# Substitutions in a minibinder against an allene oxide cyclase barrel-like protein

The target is an allene oxide cyclase barrel-like domain-containing protein from Actinomycetes.

Target sequence: MHTLLTAILLTVTAWVPAPSTPWDVPAGARCDFPVHAEPVVDEVKTRVLARYPDGSTKREAYVGDLVLAVTNTGTGETLDADLSGSALVEYQPGGTLTTNSTWYLIGPALFGFREGGGNRPRGIWVFDGVYTVAFGPDGYKTVTVHHGSERNLCTELA

Starting binder sequence: QDLQTAKYELFVAILSAGEDFIGIDFEKIKDVKLLYNAFMTYIKEPNKKEYVKKVYKFLRKLLGN

Computed backbone of the complex, before any changes:
Amino acid sequence: MHTLLTAILLTVTAWVPAPSTPWDVPAGARCDFPVHAEPVVDEVKTRVLARYPDGSTKREAYVGDLVLAVTNTGTGETLDADLSGSALVEYQPGGTLTTNSTWYLIGPALFGFREGGGNRPRGIWVFDGVYTVAFGPDGYKTVTVHHGSERNLCTELA
Amino acid sequence: QDLQTAKYELFVAILSAGEDFIGIDFEKIKDVKLLYNAFMTYIKEPNKKEYVKKVYKFLRKLLGN
């Protein structure tokens, strides 16, 4: 009984919705102005692909359409960002989506950088193509772009 | 490092093509050079969806699925 249940829990889950939560950052945190982002299309789903023996997630996938409306709340200027990229997330033991994990990505995704928060300047960055994002134990982001492009939405919304 | 990256990015490419990879146990694929070469070909391939479908079918046959 428990061995069969353990095997089921340690292998694969079904796809389940993984909706994005709206967020805000104050002026200075990412851009020189305050920013609000909220989903206007969110069909993102996730699936656990592997677990550690203690049941914690080792590997999971993210897929599905995501479009965020990103607003400079200082001016009201808004753009829609297509973030419908696919990801596989590999966790170290005890890791989270933003600590001790590596995201392997194809297609567009958004990552925010505080000053000193990673290997990109402060901003709201959209990467597109084939790339990885590695999160250290304190959340320091290391982006490696194998192929593709990157752009800072702070520049576009200024 | 590069070889593990190629492995996982090929996996994401399969997901991006809409293929269900539950039938592939990536722990059983020991030939990391094969996966690296497939990934490097994927990057250059103009018809990525058709290429990924061929790779997926090949991997399933290789693993006895």
């Amino acid at each position: 009984m428990h061995t069969l249940l353990t095997a089921i829990l340690l292998t694969v889950t079904a796809w389940v919705p993984a909706p994005s939560t709206p967020w805000d950052v104050p002026a200075g945190a990412r851009c020189d102005f305050p920013v609000h982002a909220e989903p206007v299309v969110d069909e993102v789903k996730t699936r656990v692909l592997a677990r550690y023996p203690d049941g914690s997630t080792k590997r999971e996938a993210y897929v599905g359409d995501l479009v965020l409306a990103v607003t400079n709340t200082g001016t009201g200027e808004t753009l829609d960002a297509d973030l419908s990229g696919s990801a596989l997330v590999e966790y170290q033991p005890g890791g989270t989506l933003t600590t001790n994990s590596t995201w392997y990505l194809i297609g567009p995704a958004l990552f925010g950088f505080r000053e000193g928060g990673g290997n990109r300047p402060r901003g709201i960055w959209v990467f597109d193509g084939v790339y990885t994002v590695a999160f250290g134990p304190d959340g320091y982001k290391t982006v490696t772009v194998h192929h593709g492009s990157e752009r800072n939405l702070c520049t576009e919304l200024a | 490092q590069d070889l593990q990256t190629a492995k996982y990015e090929l996996f994401v490419a399969i997901l991006s093509a809409g293929e269900d990879f539950i039938g592939i146990d990536f722990e059983k694929i020991k030939d990391v050079k094969l996966l690296y070469n497939a990934f490097m070909t994927y990057i250059k391939e103009p018809n990525k969806k058709e290429y990924v479908k061929k790779v997926y079918k090949f991997l399933r046959k290789l693993l006895g699925n």

All structures and binding effects here are model predictions, and experiments might show something different.

## 1. Y8K

Problem: Does Y8K strengthen binding to the target?

Solution: No, predicted binding is far weaker than for the parent, the best design so far. The binder's Tyr8, in helix 1, hydrogen-bonds to target Arg59 and Glu90 and lies against Leu88 and Tyr104. With lysine, no reliable complex emerges. A flexible, charged chain probably cannot replace the ring and its hydroxyl. The starting design remains the parent.

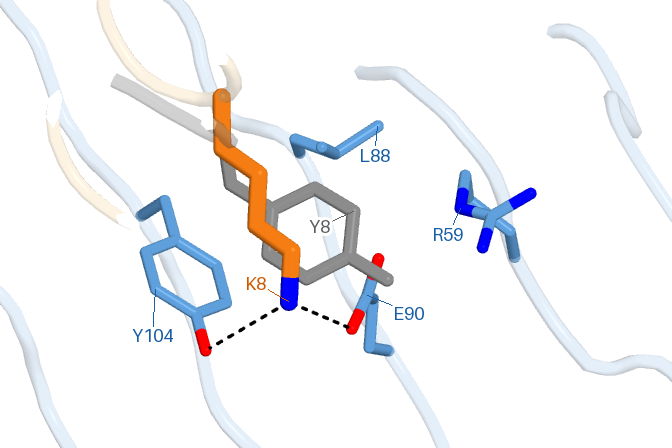
Y8K, with the old side chain gray, the new one orange, and target Arg59, Leu88, Glu90 and Tyr104 blue. The close-ups each come from a single predicted structure, whose polar contacts are dashed; the text counts only contacts that most of the models share.

## 2. V12F+D20E

Problem: I'm worried V12F+D20E might wreck binding. Should I be?

Solution: Yes, binding is predicted to worsen greatly. The binder's Val12, in helix 1, nestles among target Ser86, Ala87, Leu88, Tyr104 and Ile106, while its loop residue Asp20 forms a salt bridge with target Arg47. The variant cannot be placed with confidence. Phenylalanine may be too bulky, but the longer acid could also contribute.

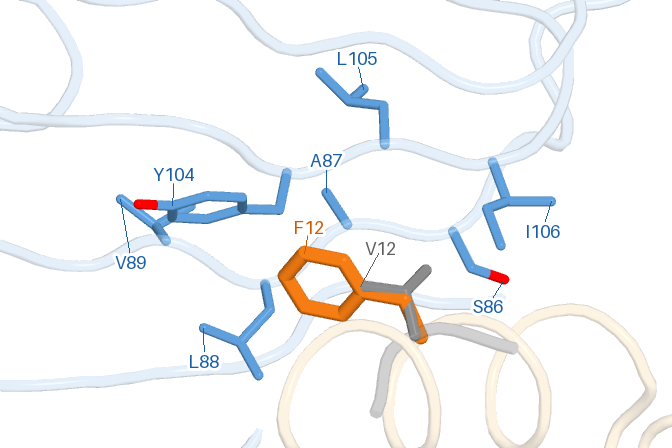
V12F, overlaid on the parent's pose, with target Ser86, Ala87, Leu88, Tyr104 and Ile106.

## 3. E9K

Problem: Is E9K a gain-of-affinity substitution?

Solution: No, it sharply reduces predicted affinity. The binder's Glu9, in helix 1, rests on target Tyr104 and Val130 and hydrogen-bonds to the backbone of Leu105. Lysine leaves the binding mode uncertain. It probably forfeits that bond while still pressing a charge against a largely nonpolar surface.

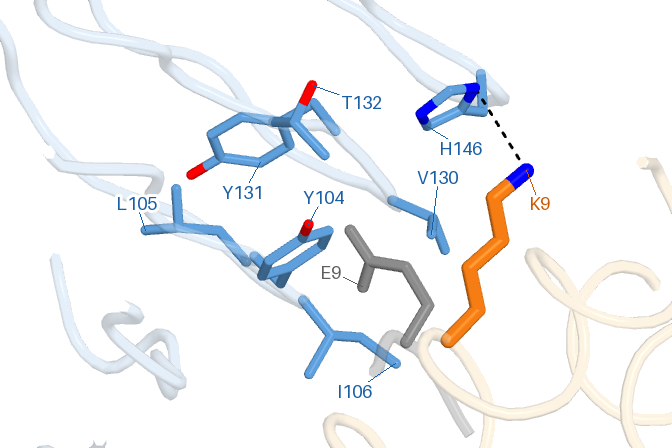
E9K beside target Tyr104, Leu105 and Val130.

## 4. L15I

Problem: Does the binder bind the target better with L15I?

Solution: No, it is predicted to bind far worse. The binder's Leu15, in helix 1, leans on Trp15 in a target loop, and the variant has no dependable bound structure. Isoleucine is as large as leucine but branches nearer the backbone, so shape seems to matter here.

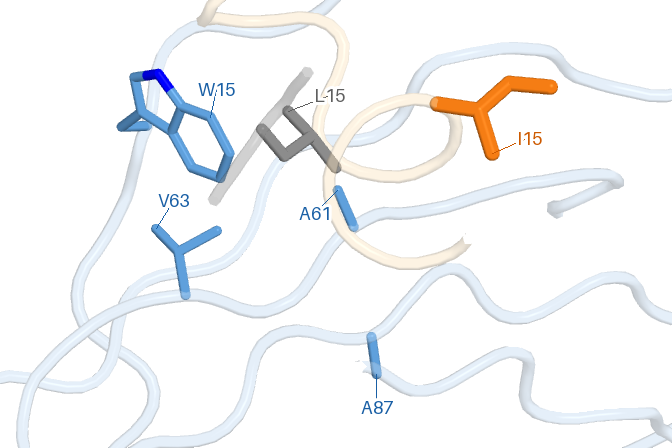
L15I, overlaid on the parent's pose, with target Trp15, Ala61, Val63 and Ala87.

## 5. Y8Q+E27K

Problem: What does Y8Q+E27K do to the binder's affinity for the target?

Solution: It lowers computed affinity steeply. The binder loses the Tyr8 ring that covers target Leu88 and Tyr104, and reverses the charge of loop residue Glu27, a salt-bridge partner of target Arg59. No convincing complex results. Disturbing two partners of Arg59 may be the cause, though their shares cannot be separated.

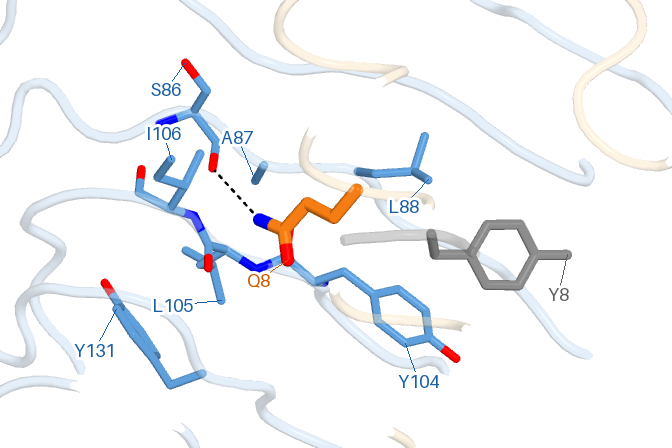
Y8Q with target Leu88, Tyr104 and Ile106.

## 6. F11Y+I43A

Problem: Explain what F11Y+I43A does to binding.

Solution: It severely impairs modelled binding. The binder's Phe11, in helix 1, only grazes target Leu88, and its Ile43, in helix 2, only brushes target His147. Yet adding a hydroxyl to one and shortening the other leaves no trustworthy placement. Such light contacts do not explain the loss.

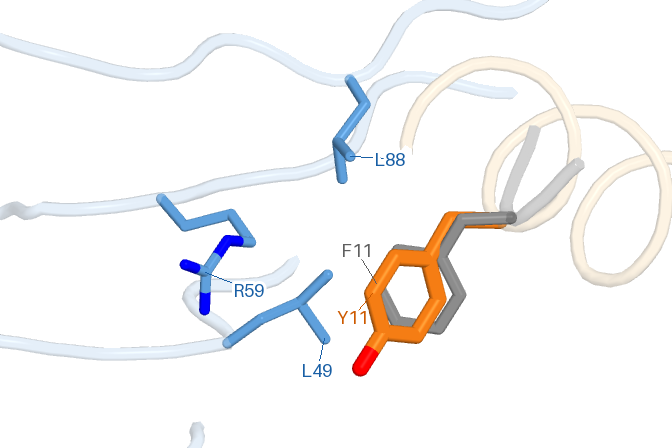
F11Y near target Leu49, Arg59 and Leu88.

## 7. E9L

Problem: Does E9L strengthen binding to the target?

Solution: Yes, it greatly strengthens predicted binding. The binder's Leu9 gives up glutamate's hydrogen bond to the target backbone, but keeps contact with target Tyr104 and Val130 and reaches Thr132 and His146. A hydrophobic side chain probably suits these strands because it avoids the cost of burying a charge.

Elsewhere, binder Ala13 and Ser16 meet target Ile106 and binder Leu15 meets target Val63, while binder Tyr8 loses its packing against target Arg59. This variant becomes the parent.

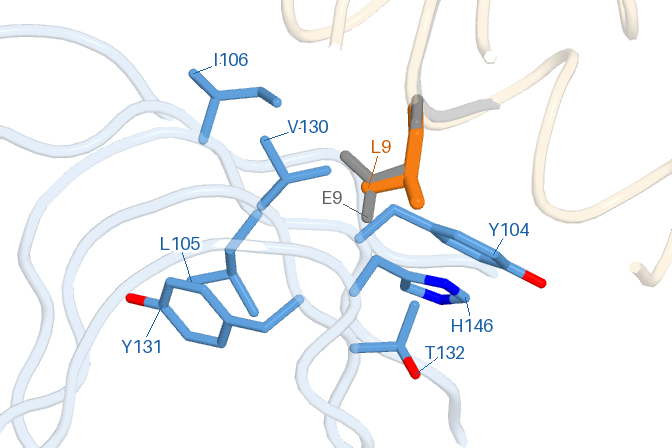
E9L among target Tyr104, Val130, Thr132 and His146.

## 8. S16K

Problem: I'm worried S16K might wreck binding. Should I be?

Solution: Yes, to a degree: binding is predicted to worsen. Like serine, lysine at this helix 1 position touches target Ile106. However, binder Val12, Ala13 and Ile43 lose contact with target Leu105, Ile106 and His147, respectively. A long, charged chain beside a hydrophobic residue may nudge the binder out of place.

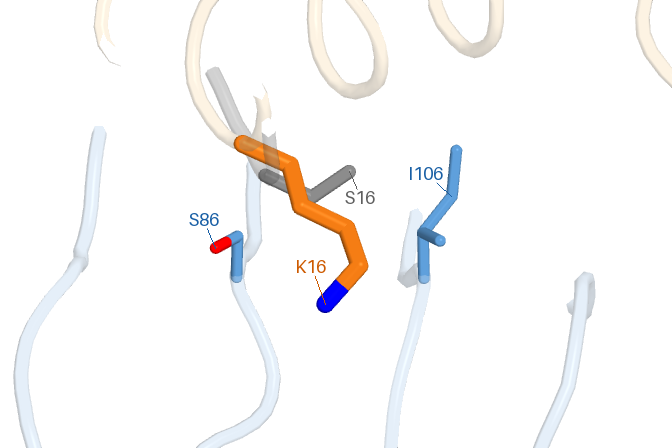
S16K next to target Ser86 and Ile106.

## 9. F26P

Problem: Is F26P a gain-of-affinity substitution?

Solution: No, it reduces expected affinity. From a binder loop, Phe26 lies against target Arg59 and Leu88, whereas proline makes no lasting contact. Binder Ala13 and Ser16 also part from target Ile106. The missing ring is a likely cause, and proline's restricted backbone may reshape the loop too.

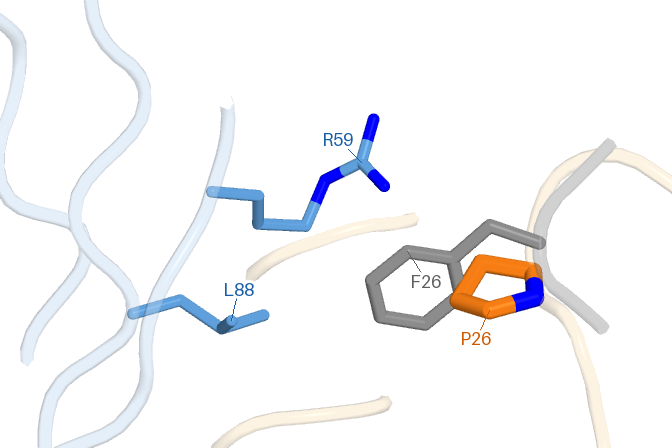
F26P with target Arg59 and Leu88.

## 10. Y8D+L15V

Problem: Does the binder bind the target better with Y8D+L15V?

Solution: No, predicted binding is far worse. The parent's Tyr8 hydrogen-bonds to target Arg59 and contacts Leu88, Glu90 and Tyr104, while its Leu15 touches target Trp15 and Val63. With both shortened, no clear binding mode remains. Lost packing at either site could be responsible, and aspartate may also repel target Glu90.

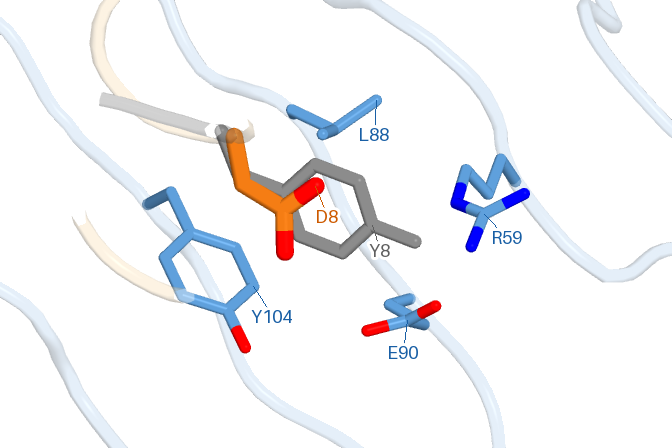
Y8D beside target Arg59, Leu88, Glu90 and Tyr104.

## 11. Y8V

Problem: What does Y8V do to the binder's affinity for the target?

Solution: It lowers predicted affinity. Valine keeps tyrosine's contacts with target Leu88 and Tyr104, but neither hydrogen-bonds to Arg59 nor reaches Glu90. This suggests that nonpolar packing does part of the job at binder position 8, while tyrosine's length and hydroxyl also engage the charged residues alongside.

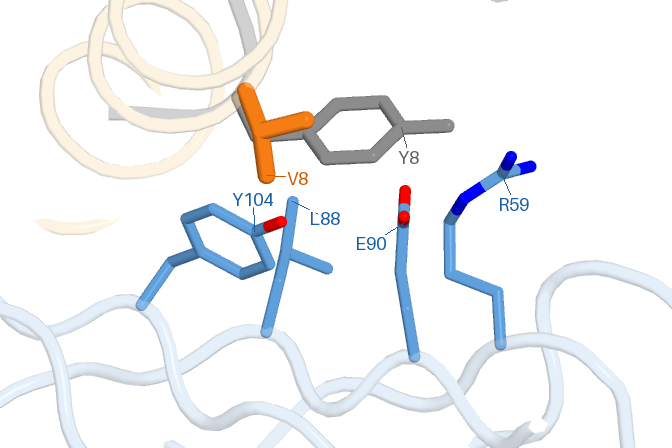
Y8V with target Arg59, Leu88, Glu90 and Tyr104.

## 12. L15S

Problem: Explain what L15S does to binding.

Solution: It greatly impairs computed binding. The binder's Leu15 fits against target Trp15 and Val63, whereas serine loses the former and scarcely reaches the latter. Binder Leu9, Val12 and Ala13 also shed contacts. A small polar group probably leaves this hydrophobic patch uncovered. Together with L15I, this suggests that both leucine's bulk and its shape count.

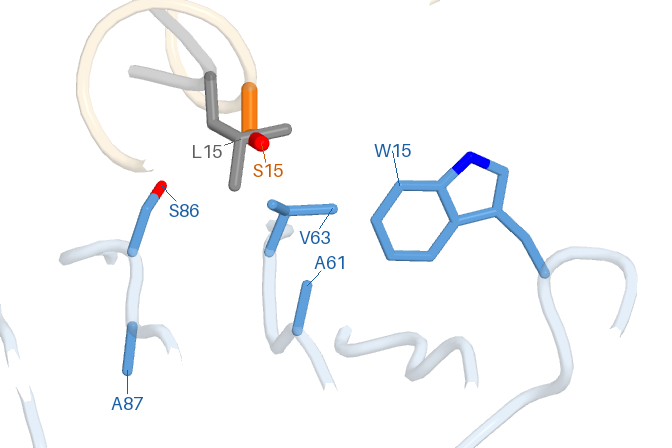
L15S near target Trp15, Ala61 and Val63.

## 13. Q1M+Y56L

Problem: Does Q1M+Y56L strengthen binding to the target?

Solution: Yes, it strengthens modelled binding. At the binder's N-terminus, Gln1 has no stable partner, but Met1 settles against target His146. Binder position 56, in helix 3, makes no persistent target contact before or after. Binder Asp20 gains a hydrogen bond to target Trp15, although binder Leu9 loses target Thr132.

Methionine's flexible, nonpolar chain plausibly suits the histidine ring, but an indirect effect of Y56L cannot be excluded. Both substitutions pass into the new parent.

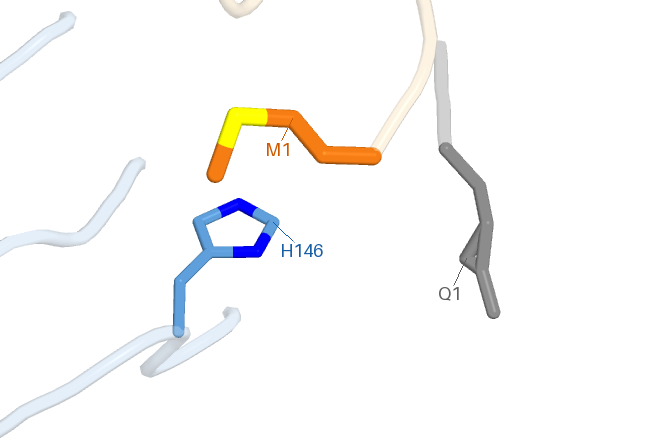
Q1M beside target His146.

## 14. M1E+L9I

Problem: I'm worried M1E+L9I might wreck binding. Should I be?

Solution: Yes, binding is predicted to become much weaker. The binder's Glu1 lacks methionine's contact with target His146. Its Ile9 retains target Tyr104 and Val130 and adds Ile106, but binder Leu15 and Phe39 lose target Val63 and Ile106, respectively. The lost terminal packing, a helix shifted by isoleucine's branching, or both may be to blame.

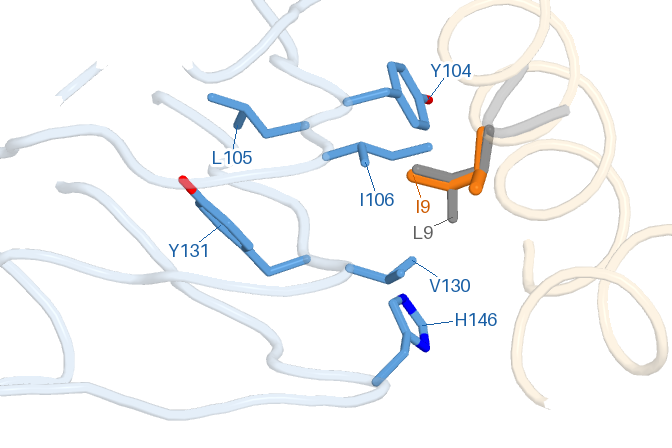
L9I among target Tyr104, Ile106, Val130 and His146.

## 15. V12S

Problem: Is V12S a gain-of-affinity substitution?

Solution: No, it reduces predicted affinity. The binder's Val12 spans two target strands, touching Ser86 through Leu88 and Tyr104 through Ile106. Serine instead hydrogen-bonds to the backbone of target Leu88 and Tyr104. These bonds apparently cannot repay the lost packing, perhaps because the hydroxyl must give up water to form them.

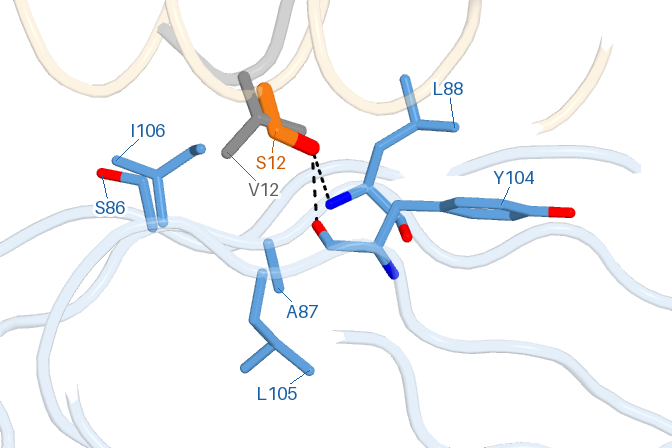
V12S with target Ser86, Leu88, Tyr104 and Ile106.

## 16. F11Q

Problem: Does the binder bind the target better with F11Q?

Solution: Yes, it is expected to bind better. In this parent, Phe11 rests against target Leu88, and glutamine preserves that contact. Binder Tyr8 gains a hydrogen bond and packing with target Glu90, while binder Ile22 loses target Arg47. A slimmer, neutral side chain may let Tyr8, one helical turn away, sit more favorably. F11Q is carried forward.

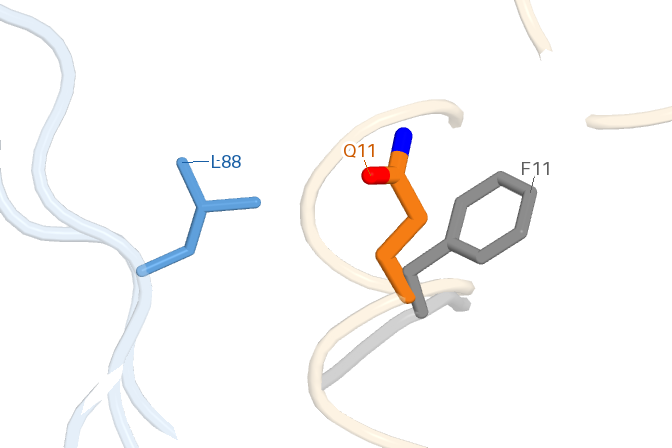
F11Q next to target Leu88.

## 17. Q11D

Problem: What does Q11D do to the binder's affinity for the target?

Solution: It lowers predicted affinity sharply. Aspartate hardly reaches target Leu88, which glutamine lies against. Binder Asp20 also loses its salt bridge to target Arg47 and its hydrogen bond to Trp15, and binder Phe39 leaves target Ile106. Aspartate is probably too short and too charged for a place beside leucine.

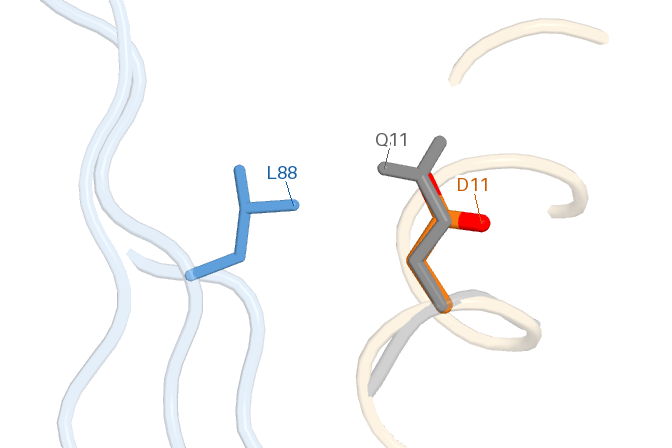
Q11D next to target Leu88.

## 18. E27Y+F39I

Problem: Explain what E27Y+F39I does to binding.

Solution: It enhances predicted binding. In the binder's loop, Tyr27 abandons glutamate's salt bridge with target Arg59 and finds no regular partner. In helix 2, binder Ile39 keeps phenylalanine's contact with target Val130 but loses Ile106.

Those local losses do not explain the gain, which may come from helix 1 resettling. Binder Ser16 now hydrogen-bonds to target Ser86, binder Leu9 reaches target Leu105, and binder Leu15 trades target Val63 for Leu49. Neither substitution can be credited alone, and both join the parent.

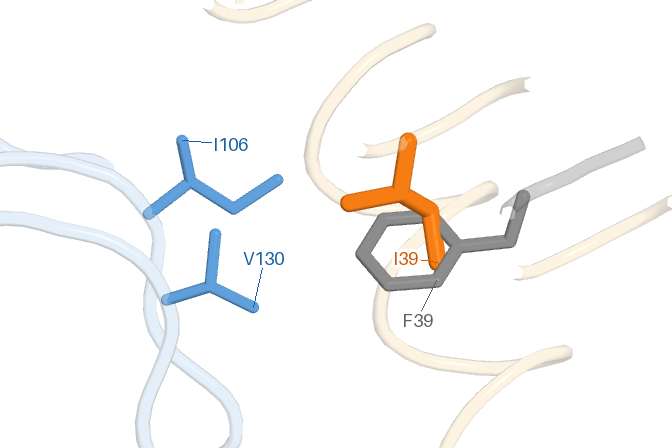
F39I with target Ile106 and Val130.

## 19. Q11W+V12L

Problem: Does Q11W+V12L strengthen binding to the target?

Solution: No, computed binding gets weaker. This parent's Gln11 only skims target Leu88, whereas tryptophan spreads across target Leu49, Arg59 and Leu88. Binder Leu12 keeps most of valine's contacts but exchanges target Tyr104 for Leu105. Despite the added contacts, extra bulk at either position may keep helix 1 from seating closely.

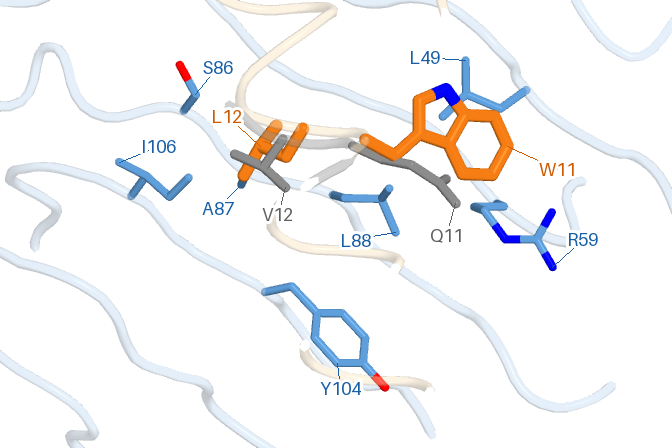
Q11W+V12L among target Leu49, Arg59, Leu88, Tyr104 and Ile106.

## What this target wants from a binder

The best design is variant 18, which carries Q1M+E9L+F11Q+E27Y+F39I+Y56L and is predicted to bind far better than the start.

Final binder sequence: MDLQTAKYLLQVAILSAGEDFIGIDFYKIKDVKLLYNAIMTYIKEPNKKEYVKKVLKFLRKLLGN

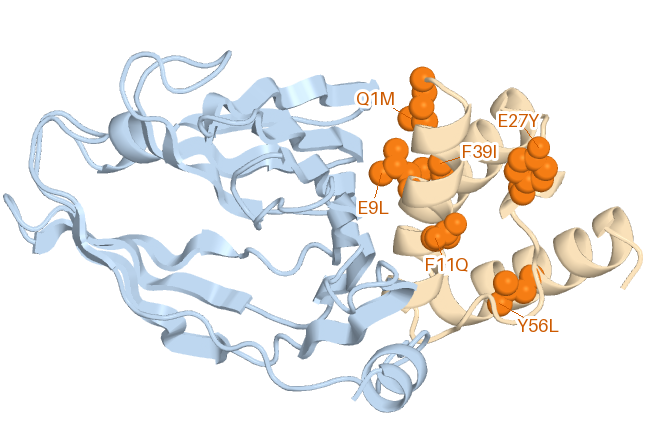
The final complex, with the target pale blue, the binder pale orange and side chains that differ from the start as orange spheres.

The predictions favor a closely fitted, mostly hydrophobic face of helix 1 laid against the target's strands. Binder position 8 prefers tyrosine, which covers target Leu88 and Tyr104 while hydrogen-bonding to Arg59 and Glu90. Binder position 9 prefers leucine against target Tyr104 and Val130, position 12 a compact valine between target Leu88 and Ile106, and position 15 leucine against target Trp15.

Around this core, the predictions favor neutral glutamine at binder position 11, small serine at 16, and phenylalanine over proline at 26. Binder Asp20 pairs with target Arg47, and helix 2 adds nonpolar contacts with target Ile106, Val130 and His147. Q1M+Y56L and E27Y+F39I are supported only as pairs, the latter suggesting that the salt bridge to target Arg59 is dispensable.

In the binder, the predictions argue against removing the ring at 8, placing a charge at 9, using aspartate at 11 or lysine at 16, making 12 polar, and shrinking or rebranching 15. Larger residues at 12 also look unfavorable, although they appear only alongside other substitutions.